# Shaping a minibinder for a sigma-70 factor

The target was an RNA polymerase sigma-70 factor from Prevotellaceae, possibly a single domain of it.

Target sequence: MEIAKDIILRMAQGDQSAFETMFRRFYPKVHRFVSLLLKNREDTNDVCQIIFIKVWNKREKFIRIRDFDAYLFILTKYTVINYLSTQRSIPLDIDNLANLYANTSSPYDDVVAKDTQVLIDMVVENMPPQRQAVYRMSREQHLTNEEIAACLGIQKKTVENHLNLALKEIKKTLYLMVFIVWHWV

Starting binder, 68 residues: MSIIDILLYLIFKAGLHDDEALKRSVAQALRRLLPGDENAERIIRLLLLTDEEAEEIEKEEERERRRR

The two are predicted to dock like this:
């Protein structure tokens, strides 16, 4: 981790050897991540080339970068999205990305500092309050739909609807990574 | 930030640094949220592959395309 900060600063100052070191270390990892989103190896190769050409071309922006991981993630995500969207381009201001992550910890660092339960909790916390309560009672307290209905003073069918919608929201969150690869916009 | 962005970032960061603890945490979360789901298990399998295993799978897929 910390060795990457020195390499990134030297790359930002124009050191080609530092760029090659970063490229050899990160390119296979970025390539594997992009391959999760794209099924075609040629598309994966093309996207990865675009990403790292942009990293080199914008290298001066990294002189004060504090969260290169978040920068590289956002660049990767939007390069994939734009590559898949033949009729829509989502504007990506790479200069503003570097500025955004230059002087403050990113929201993503806060999530990484916590365990995976926080991730599950974040998915659930974005649900409407009653749906959230039904989900937690079912999955964390192991109550039956009848027990949940009695506890909340609602019908069993309403409990079933909340659970179905909660599971759809969770699946949508998890499947969008793969869904982007399969469904063009 | 969307929940999708956070999940993608954790997968990205775990892979970028070979953070095996984070990889296992993400895999465990996916299995708890979507037990038995084929797409969740596919993501877990790809997340946990070593670089050597991933290269071998890619070489095998390239040979199959050339045989068509």
């Amino acid at each position: 981790m910390e060795i990457a900060k020195d390499i990134i600063l030297r790359m930002a100052q124009g050191d080609q050897s530092a760029f090659e070191t970063m490229f050899r270390r990160f390119y296979p990892k970025v390539h594997r991540f992009v391959s999760l989103l794209l099924k075609n190896r040629e598309d994966t190769n093309d996207v990865c080339q675009i990403i790292f050409i942009k990293v080199w071309n914008k290298r001066e922006k990294f002189i004060r970068i504090r969260d290169f991981d978040a920068y590289l993630f956002i660049l990767t995500k939007y390069t994939v999205i734009n590559y898949l969207s033949t009729q829509r381009s989502i504007p990506l201001d790479i200069d503003n990305l570097a500025n955004l992550y230059a002087n403050t910890s990113s929201p993503y660092d806060d999530v990484v500092a916590k365990d995976t339960q926080v991730l599950i909790d974040m998915v659930v916390e974005n649900m409407p309050p009653q749906r959230q309560a039904v989900y937690r009672m079912s999955r964390e307290q192991h109550l039956t739909n009848e027990e949940i209905a009695a506890c909340l003073g609602i019908q069993k069918k309403t409990v079933e609807n909340h659970l179905n919608l909660a599971l759809k929201e969770i699946k949508k969150t998890l499947y969008l990574m793969v869904f982007i690869v399969w469904h063009w916009v | 930030m969307s929940i999708i962005d956070i999940l993608l970032y954790l997968i990205f960061k775990a892979g970028l640094h070979d953070d095996e603890a984070l990889k296992r945490s993400v895999a465990q979360a996916l299995r708890r949220l979507l037990p038995g789901d084929e797409n969740a298990e596919r993501i877990i399998r790809l997340l946990l592959l070593t670089d050597e295993e991933a290269e071998e799978i890619e070489k095998e897929e390239e040979r199959e395309r050339r045989r068509r």

The binder had four helices. The first laid Leu8, Ile11, Phe12 and Leu16 across a hydrophobic patch that included the target's Phe26, Phe33 and Phe73. Binder Asp5, Asp18 and Asp51 added salt bridges to the target's Lys77, Lys29 and Arg32.

Each step edited the best design so far, the incumbent. All structures and binding effects here were computed rather than measured, and may be mistaken.

## 1. Isoleucine 4 to histidine, leucine 34 to arginine, glutamate 62 to tyrosine

Binder Ile4 rested on target Leu176, Leu34 on target Ile170, Lys171 and Leu174, and Glu62 grazed target Arg41. The variant's predicted binding underperformed the incumbent's. The binder shifted, and none of the new residues held a contact. Replacing two hydrophobic contacts with polar side chains may have been the cost.

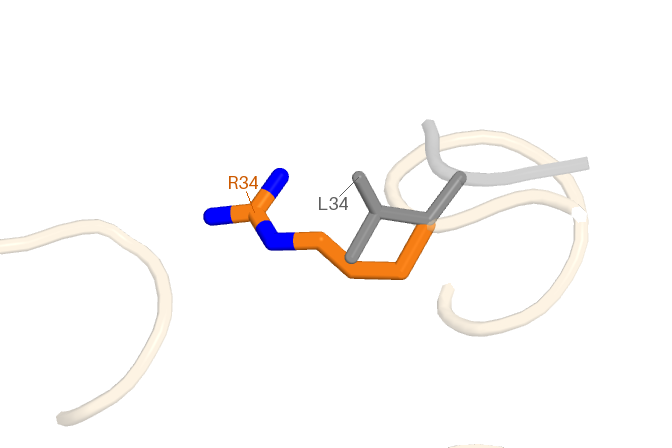
Leucine 34 to arginine, with the old side chain gray and the new orange; target residues, blue in other close-ups, are too distant to appear. Dashes in these pictures mark polar contacts in a single prediction; the text goes by what most predictions agree on, which may be fewer bonds.

## 2. Glutamate 58 to leucine

Binder Glu58, in helix 4, brushed target His31 and Arg41. In the model, leucine left the binder about as sticky as before. It only skimmed target Ser35, probably too lightly to matter, and was not kept.

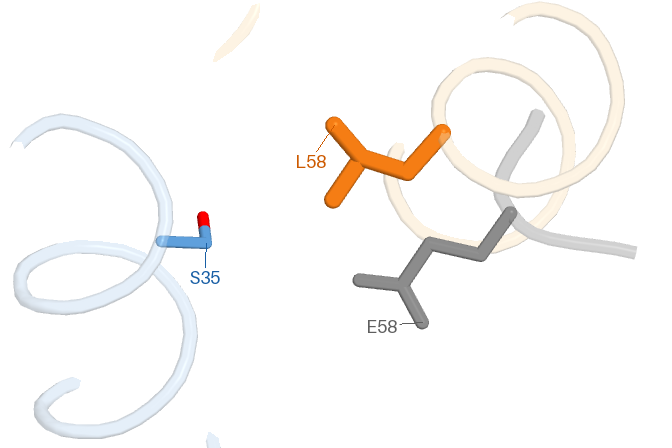
Glutamate 58 to leucine, with target Ser35.

## 3. Leucine 8 to phenylalanine, tyrosine 9 to valine

Binder Leu8 lay against target Phe33, Phe73 and Met177, and Tyr9 against target Phe73, Tyr108 and Val112. Adding these edits was expected to make binding much weaker. No reliable pose emerged, so crowding at position 8 and lost aromatic packing at position 9 remained guesses.

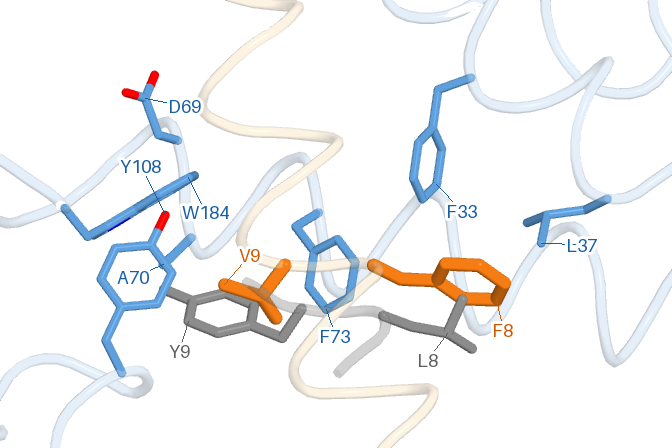
Leucine 8 to phenylalanine and tyrosine 9 to valine, with target residues including Phe33, Phe73 and Tyr108.

## 4. Aspartate 37 to methionine, leucine 49 to glutamate

Both positions sat in binder loops: Asp37 grazed target Lys171 and Tyr175, while Leu49 made a backbone hydrogen bond to target Arg32. The computed effect on binding was detrimental. Neither replacement held a contact, and binder Asp51 lost its salt bridge to target Lys29 as the pose moved. Losing those polar links may explain the decline.

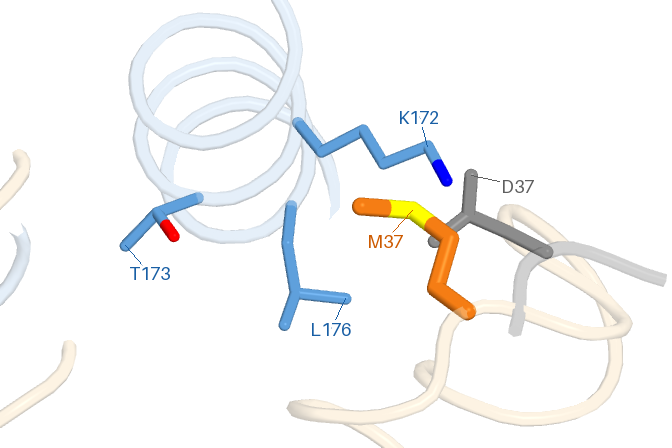
Aspartate 37 to methionine, with target Lys172, Thr173 and Leu176.

## 5. Lysine 13 to isoleucine

Binder Lys13, in helix 1, formed a salt bridge with target Asp69 and leaned on Val112. The variant trailed the incumbent in predicted binding. In a shifted pose, isoleucine touched Asp69 but could not balance its charge, a plausible penalty in this setting.

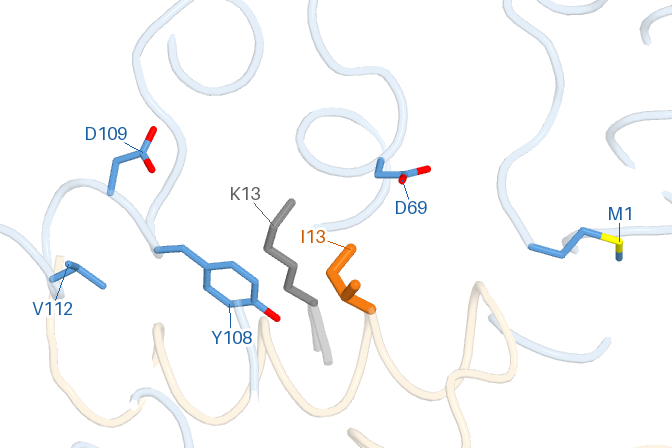
Lysine 13 to isoleucine, with target residues including Asp69 and Val112.

## 6. Lysine 23 to glutamine

Binder Lys23, in helix 2, sat near another positive charge, target Arg32. The edit rendered the modelled binder neither noticeably more nor less sticky. Glutamine had no lasting contact, and the repulsion it removed was presumably minor. The starting design remained the incumbent.

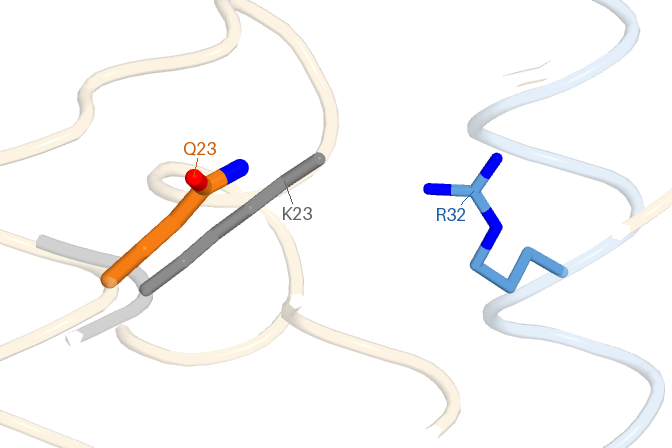
Lysine 23 to glutamine, with target Arg32.

## 7. Aspartate 37 to asparagine, leucine 49 to alanine, glutamate 58 to leucine

Binder Asp37 lightly touched target Lys171 and Tyr175, Leu49's backbone bonded to target Arg32, and Glu58 brushed target His31 and Arg41. Together, the edits were predicted to tighten binding, and all three were carried forward.

The binder repositioned. Asn37 had no stable partner, Ala49 kept the backbone bond, and Leu58 settled on target Ser35. Binder Arg42 also traded a like-charge approach to target Lys39 for a hydrogen bond to Ser35's backbone. Since Leu58 alone had been neutral, the gain probably needed at least one loop edit.

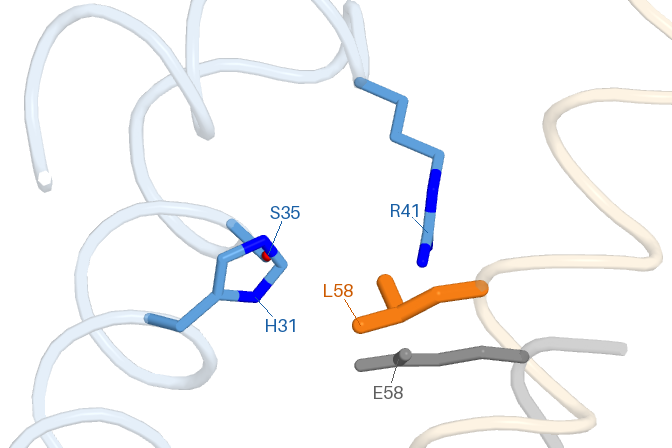
Glutamate 58 to leucine, with target His31, Ser35 and Arg41.

## 8. Leucine 47 to phenylalanine, leucine 58 to valine

Binder Leu47, in helix 3, just reached target Arg32, while Leu58 rested on target Ser35. The predicted effect on binding was unfavorable. In an altered pose, Phe47 only grazed target Arg32 and Leu36, and Val58 left Ser35 to brush Arg41. Valine's shorter reach and lower helix propensity could have contributed, though neither edit was tested alone.

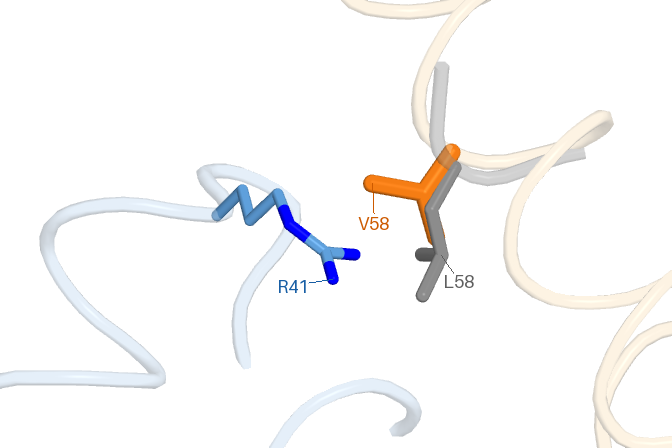
Leucine 58 to valine, with target Arg41.

## 9. Lysine 13 to isoleucine, glutamine 28 to arginine

By now binder Lys13 only skimmed target Asp69, and Gln28, in helix 2, had no consistent partner. The variant outperformed the incumbent in predicted binding and replaced it.

The pose moved again, with Ile13 against target Asp69 and Arg28 forming a salt bridge to target Glu125. Unlike in step 5, Lys13 had no salt bridge to lose, which may have made isoleucine affordable. The new charge pair plausibly helped, but its share was not isolated.

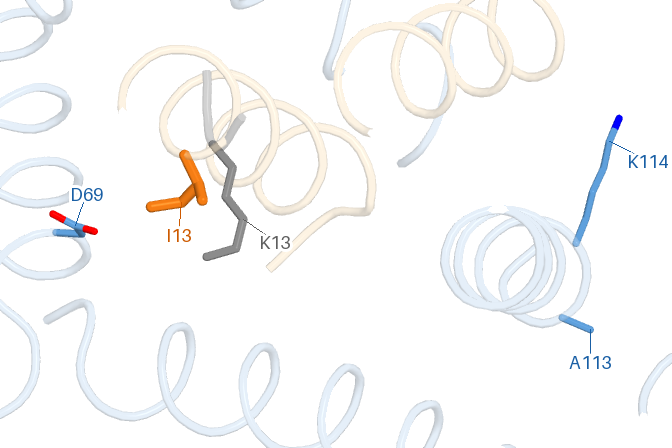
Lysine 13 to isoleucine, with target Asp69, Ala113 and Lys114.

## 10. Histidine 17 to leucine

Binder His17, at the end of helix 1, touched target Met1 and hydrogen-bonded to Asp69. Leucine made the binder far less sticky in the model. It kept the Met1 contact but could not make a side-chain hydrogen bond, suggesting that packing alone was insufficient here. Binder Asp5 also lost a hydrogen bond to target Tyr101.

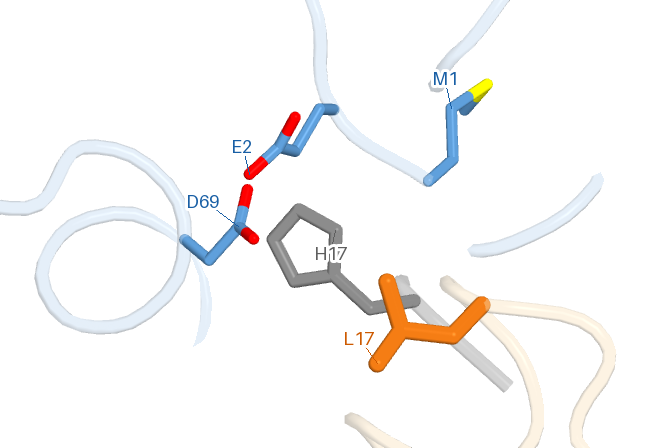
Histidine 17 to leucine, with target Met1, Glu2 and Asp69.

## 11. Leucine 47 to phenylalanine, aspartate 51 to asparagine

Binder Leu47 brushed target Arg32 and Leu36, while Asp51, in helix 4, formed a salt bridge with that arginine. Adding the pair was expected to weaken binding. Phe47 made the same light contacts, and Asn51 offered Arg32 only a neutral hydrogen bond. Lost charge was a likely cause, although Phe47, also present in step 8, could not be excluded.

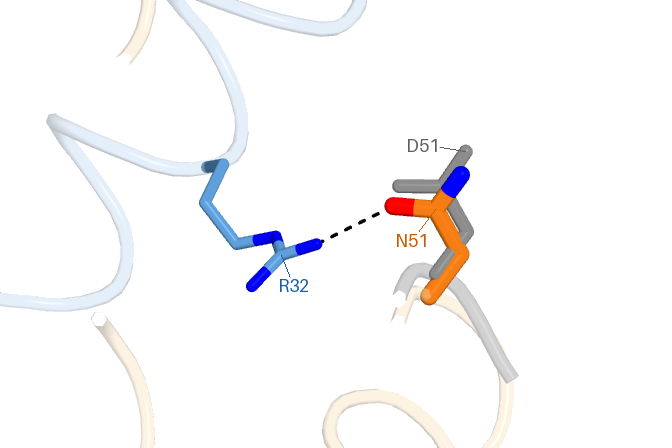
Aspartate 51 to asparagine, with target Arg32.

## 12. Isoleucine 4 to tryptophan, histidine 17 to serine

Binder Ile4 now lay on target Leu100 and Thr104, and His17 still engaged target Met1 and Asp69. The computed effect on binding was strongly detrimental. The binder shifted, leaving Trp4 without a steady partner and Ser17 scarcely reaching target Met1. Tryptophan may have been too bulky, serine too short for a hydrogen bond, or both.

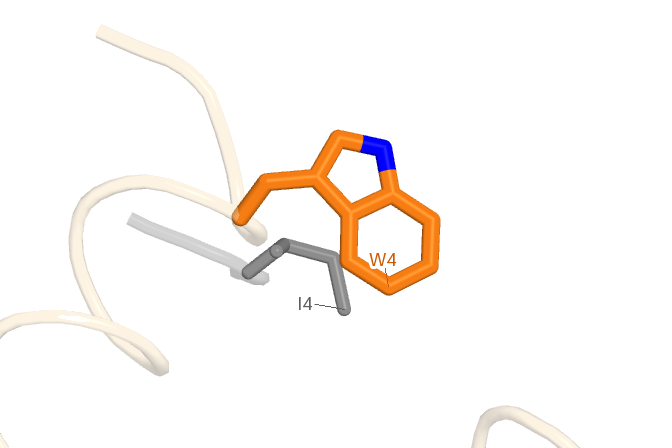
Isoleucine 4 to tryptophan, with no target residue near enough to draw.

## 13. Leucine 8 to methionine, leucine 33 to valine, arginine 42 to glutamate

Binder Leu8 nestled against target Phe33 and Phe73, and Leu33 grazed target Thr104 and Asp115. Binder Arg42, in helix 3, bonded to the target backbone at Ser35 and Leu36 and touched Lys39. Predicted binding fell far below the incumbent's.

In the shifted pose, Met8 retained both aromatic partners, Val33 lost contact, and Glu42 kept only Lys39. Glutamate cannot donate hydrogen bonds to backbone carbonyls as arginine does, making it a plausible, unproven culprit.

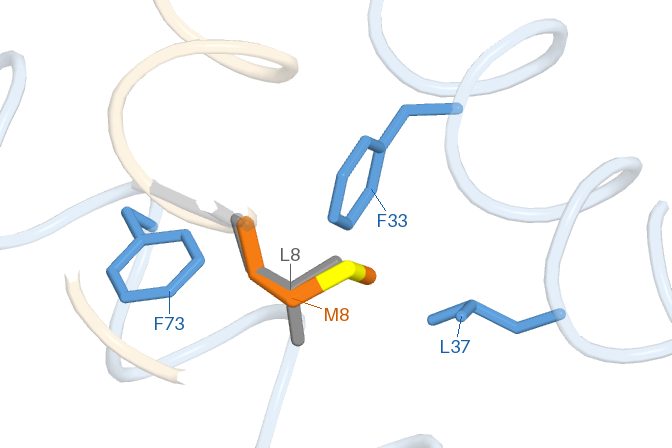
Leucine 8 to methionine, with target Phe33, Leu37 and Phe73.

## 14. Glycine 15 to tryptophan, asparagine 39 to threonine

Binder Gly15, in helix 1, lightly touched target Lys29, and Asn39, in helix 3, hydrogen-bonded to target Asn96. These edits left the modelled binder much less sticky. Trp15 reached target Arg32, Phe33 and Leu36, while Thr39 met target Trp182 as the pose changed. The large ring may have displaced the binder, or the lost hydrogen bond may have mattered.

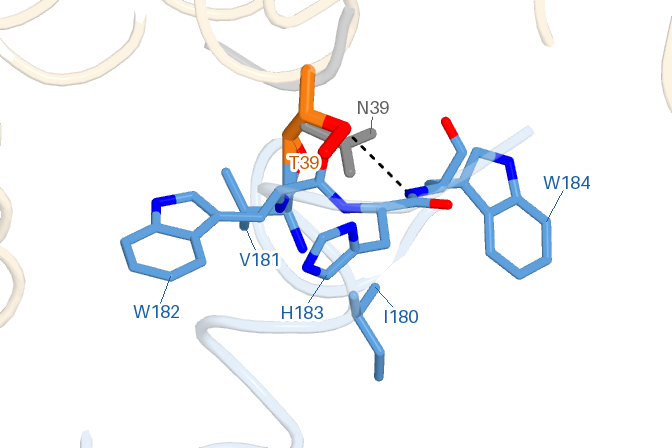
Asparagine 39 to threonine, with target Ile180 through Trp184.

## 15. Histidine 17 to asparagine

Binder His17 rested against target Met1 and hydrogen-bonded to Asp69. Asparagine was predicted to make binding much tighter, and the variant became the incumbent.

Asn17 bonded to the backbone of target Met1, and binder Leu16 gained contact with that residue, although binder Leu58 loosened from target Ser35. Alongside leucine and serine, this suggested that position 17 rewarded a well-placed hydrogen bond, whose partner need not be Asp69.

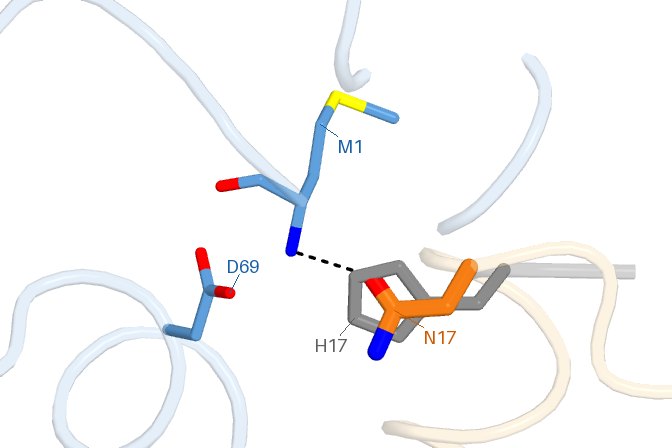
Histidine 17 to asparagine, with target Met1 and Asp69.

## 16. Aspartate 5 to glutamate

Binder Asp5, in helix 1, formed a salt bridge with target Lys77. The predicted effect on binding was severely unfavorable. The longer glutamate kept that bridge, so the contacts did not explain the loss.

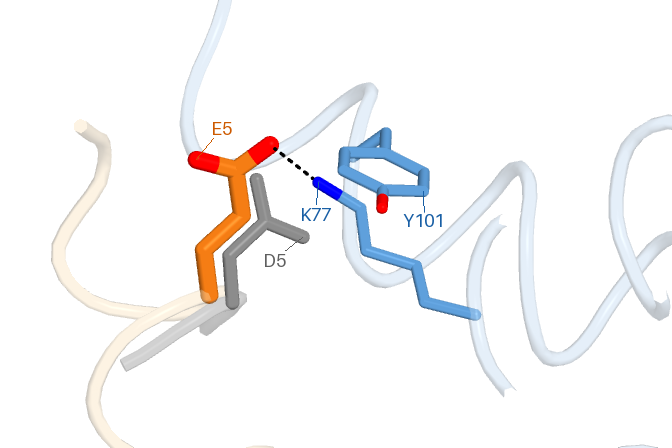
Aspartate 5 to glutamate, with target Lys77 and Tyr101.

## 17. Aspartate 18 to lysine, alanine 49 to serine, leucine 58 to threonine

Binder Asp18 paired with target Lys29 from a loop, Ala49's backbone bonded to target Arg32, and Leu58 skimmed target Ser35 and Arg41. The variant greatly underperformed the incumbent in computed binding. Ser49 preserved the backbone bond, Thr58 held no contact, and Lys18 put a positive charge beside Lys29. Turning attraction into repulsion seemed the likeliest cause, though the edits came together.

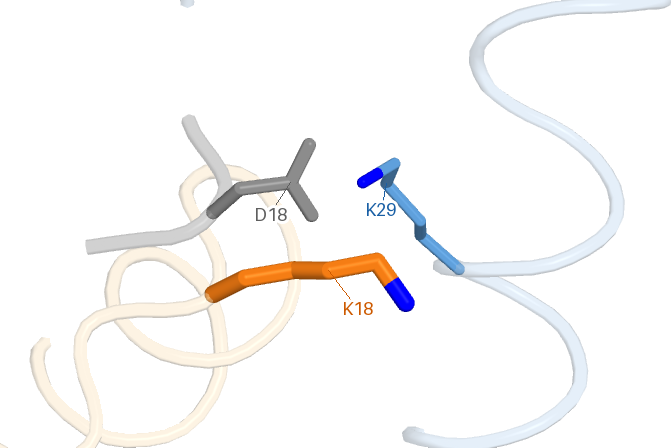
Aspartate 18 to lysine, with target Lys29.

## The final design

The best design came from step 15, with a confidently modelled interface and far better predicted binding than the start. It carried six edits, giving Ile13, Asn17, Arg28, Asn37, Ala49 and Leu58.

Final sequence: MSIIDILLYLIFIAGLNDDEALKRSVARALRRLLPGNENAERIIRLLLATDEEAEEILKEEERERRRR

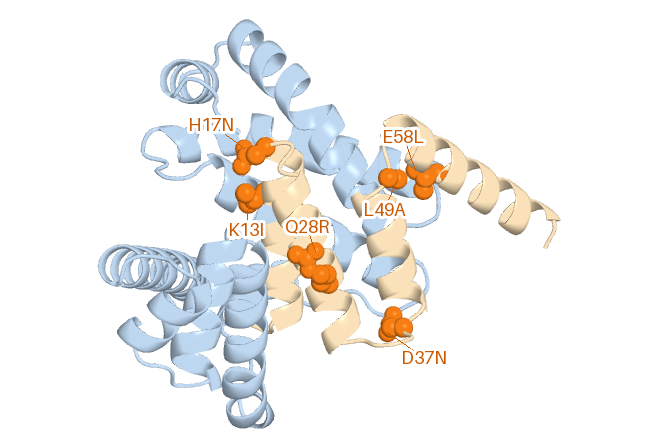
The final complex, with the target pale blue, the binder pale orange and side chains that differ from the start as orange spheres.

## What this target wants from a binder

The predictions favored a hydrophobic face on helix 1, with binder Leu8, Tyr9, Ile11, Phe12 and Leu16 covering the patch around target Phe26, Phe33 and Phe73. Around it, they favored complementary charges: binder Asp5, Asp18 and Asp51 facing target Lys77, Lys29 and Arg32, and binder Arg28 and Arg32 facing target Glu125 and Asp121.

They also favored side chains that could hydrogen-bond to the target's backbone. Asparagine at binder position 17 was the clearest case, with arginine at 42 a less certain one.

The predictions argued against leucine at position 17 and even the conservative glutamate at 5. More tentatively, because those edits came in groups, they discouraged removing or reversing the charges at 18, 42 and 51, placing tryptophan at 4 or 15, and reshaping the Leu8 and Tyr9 pair.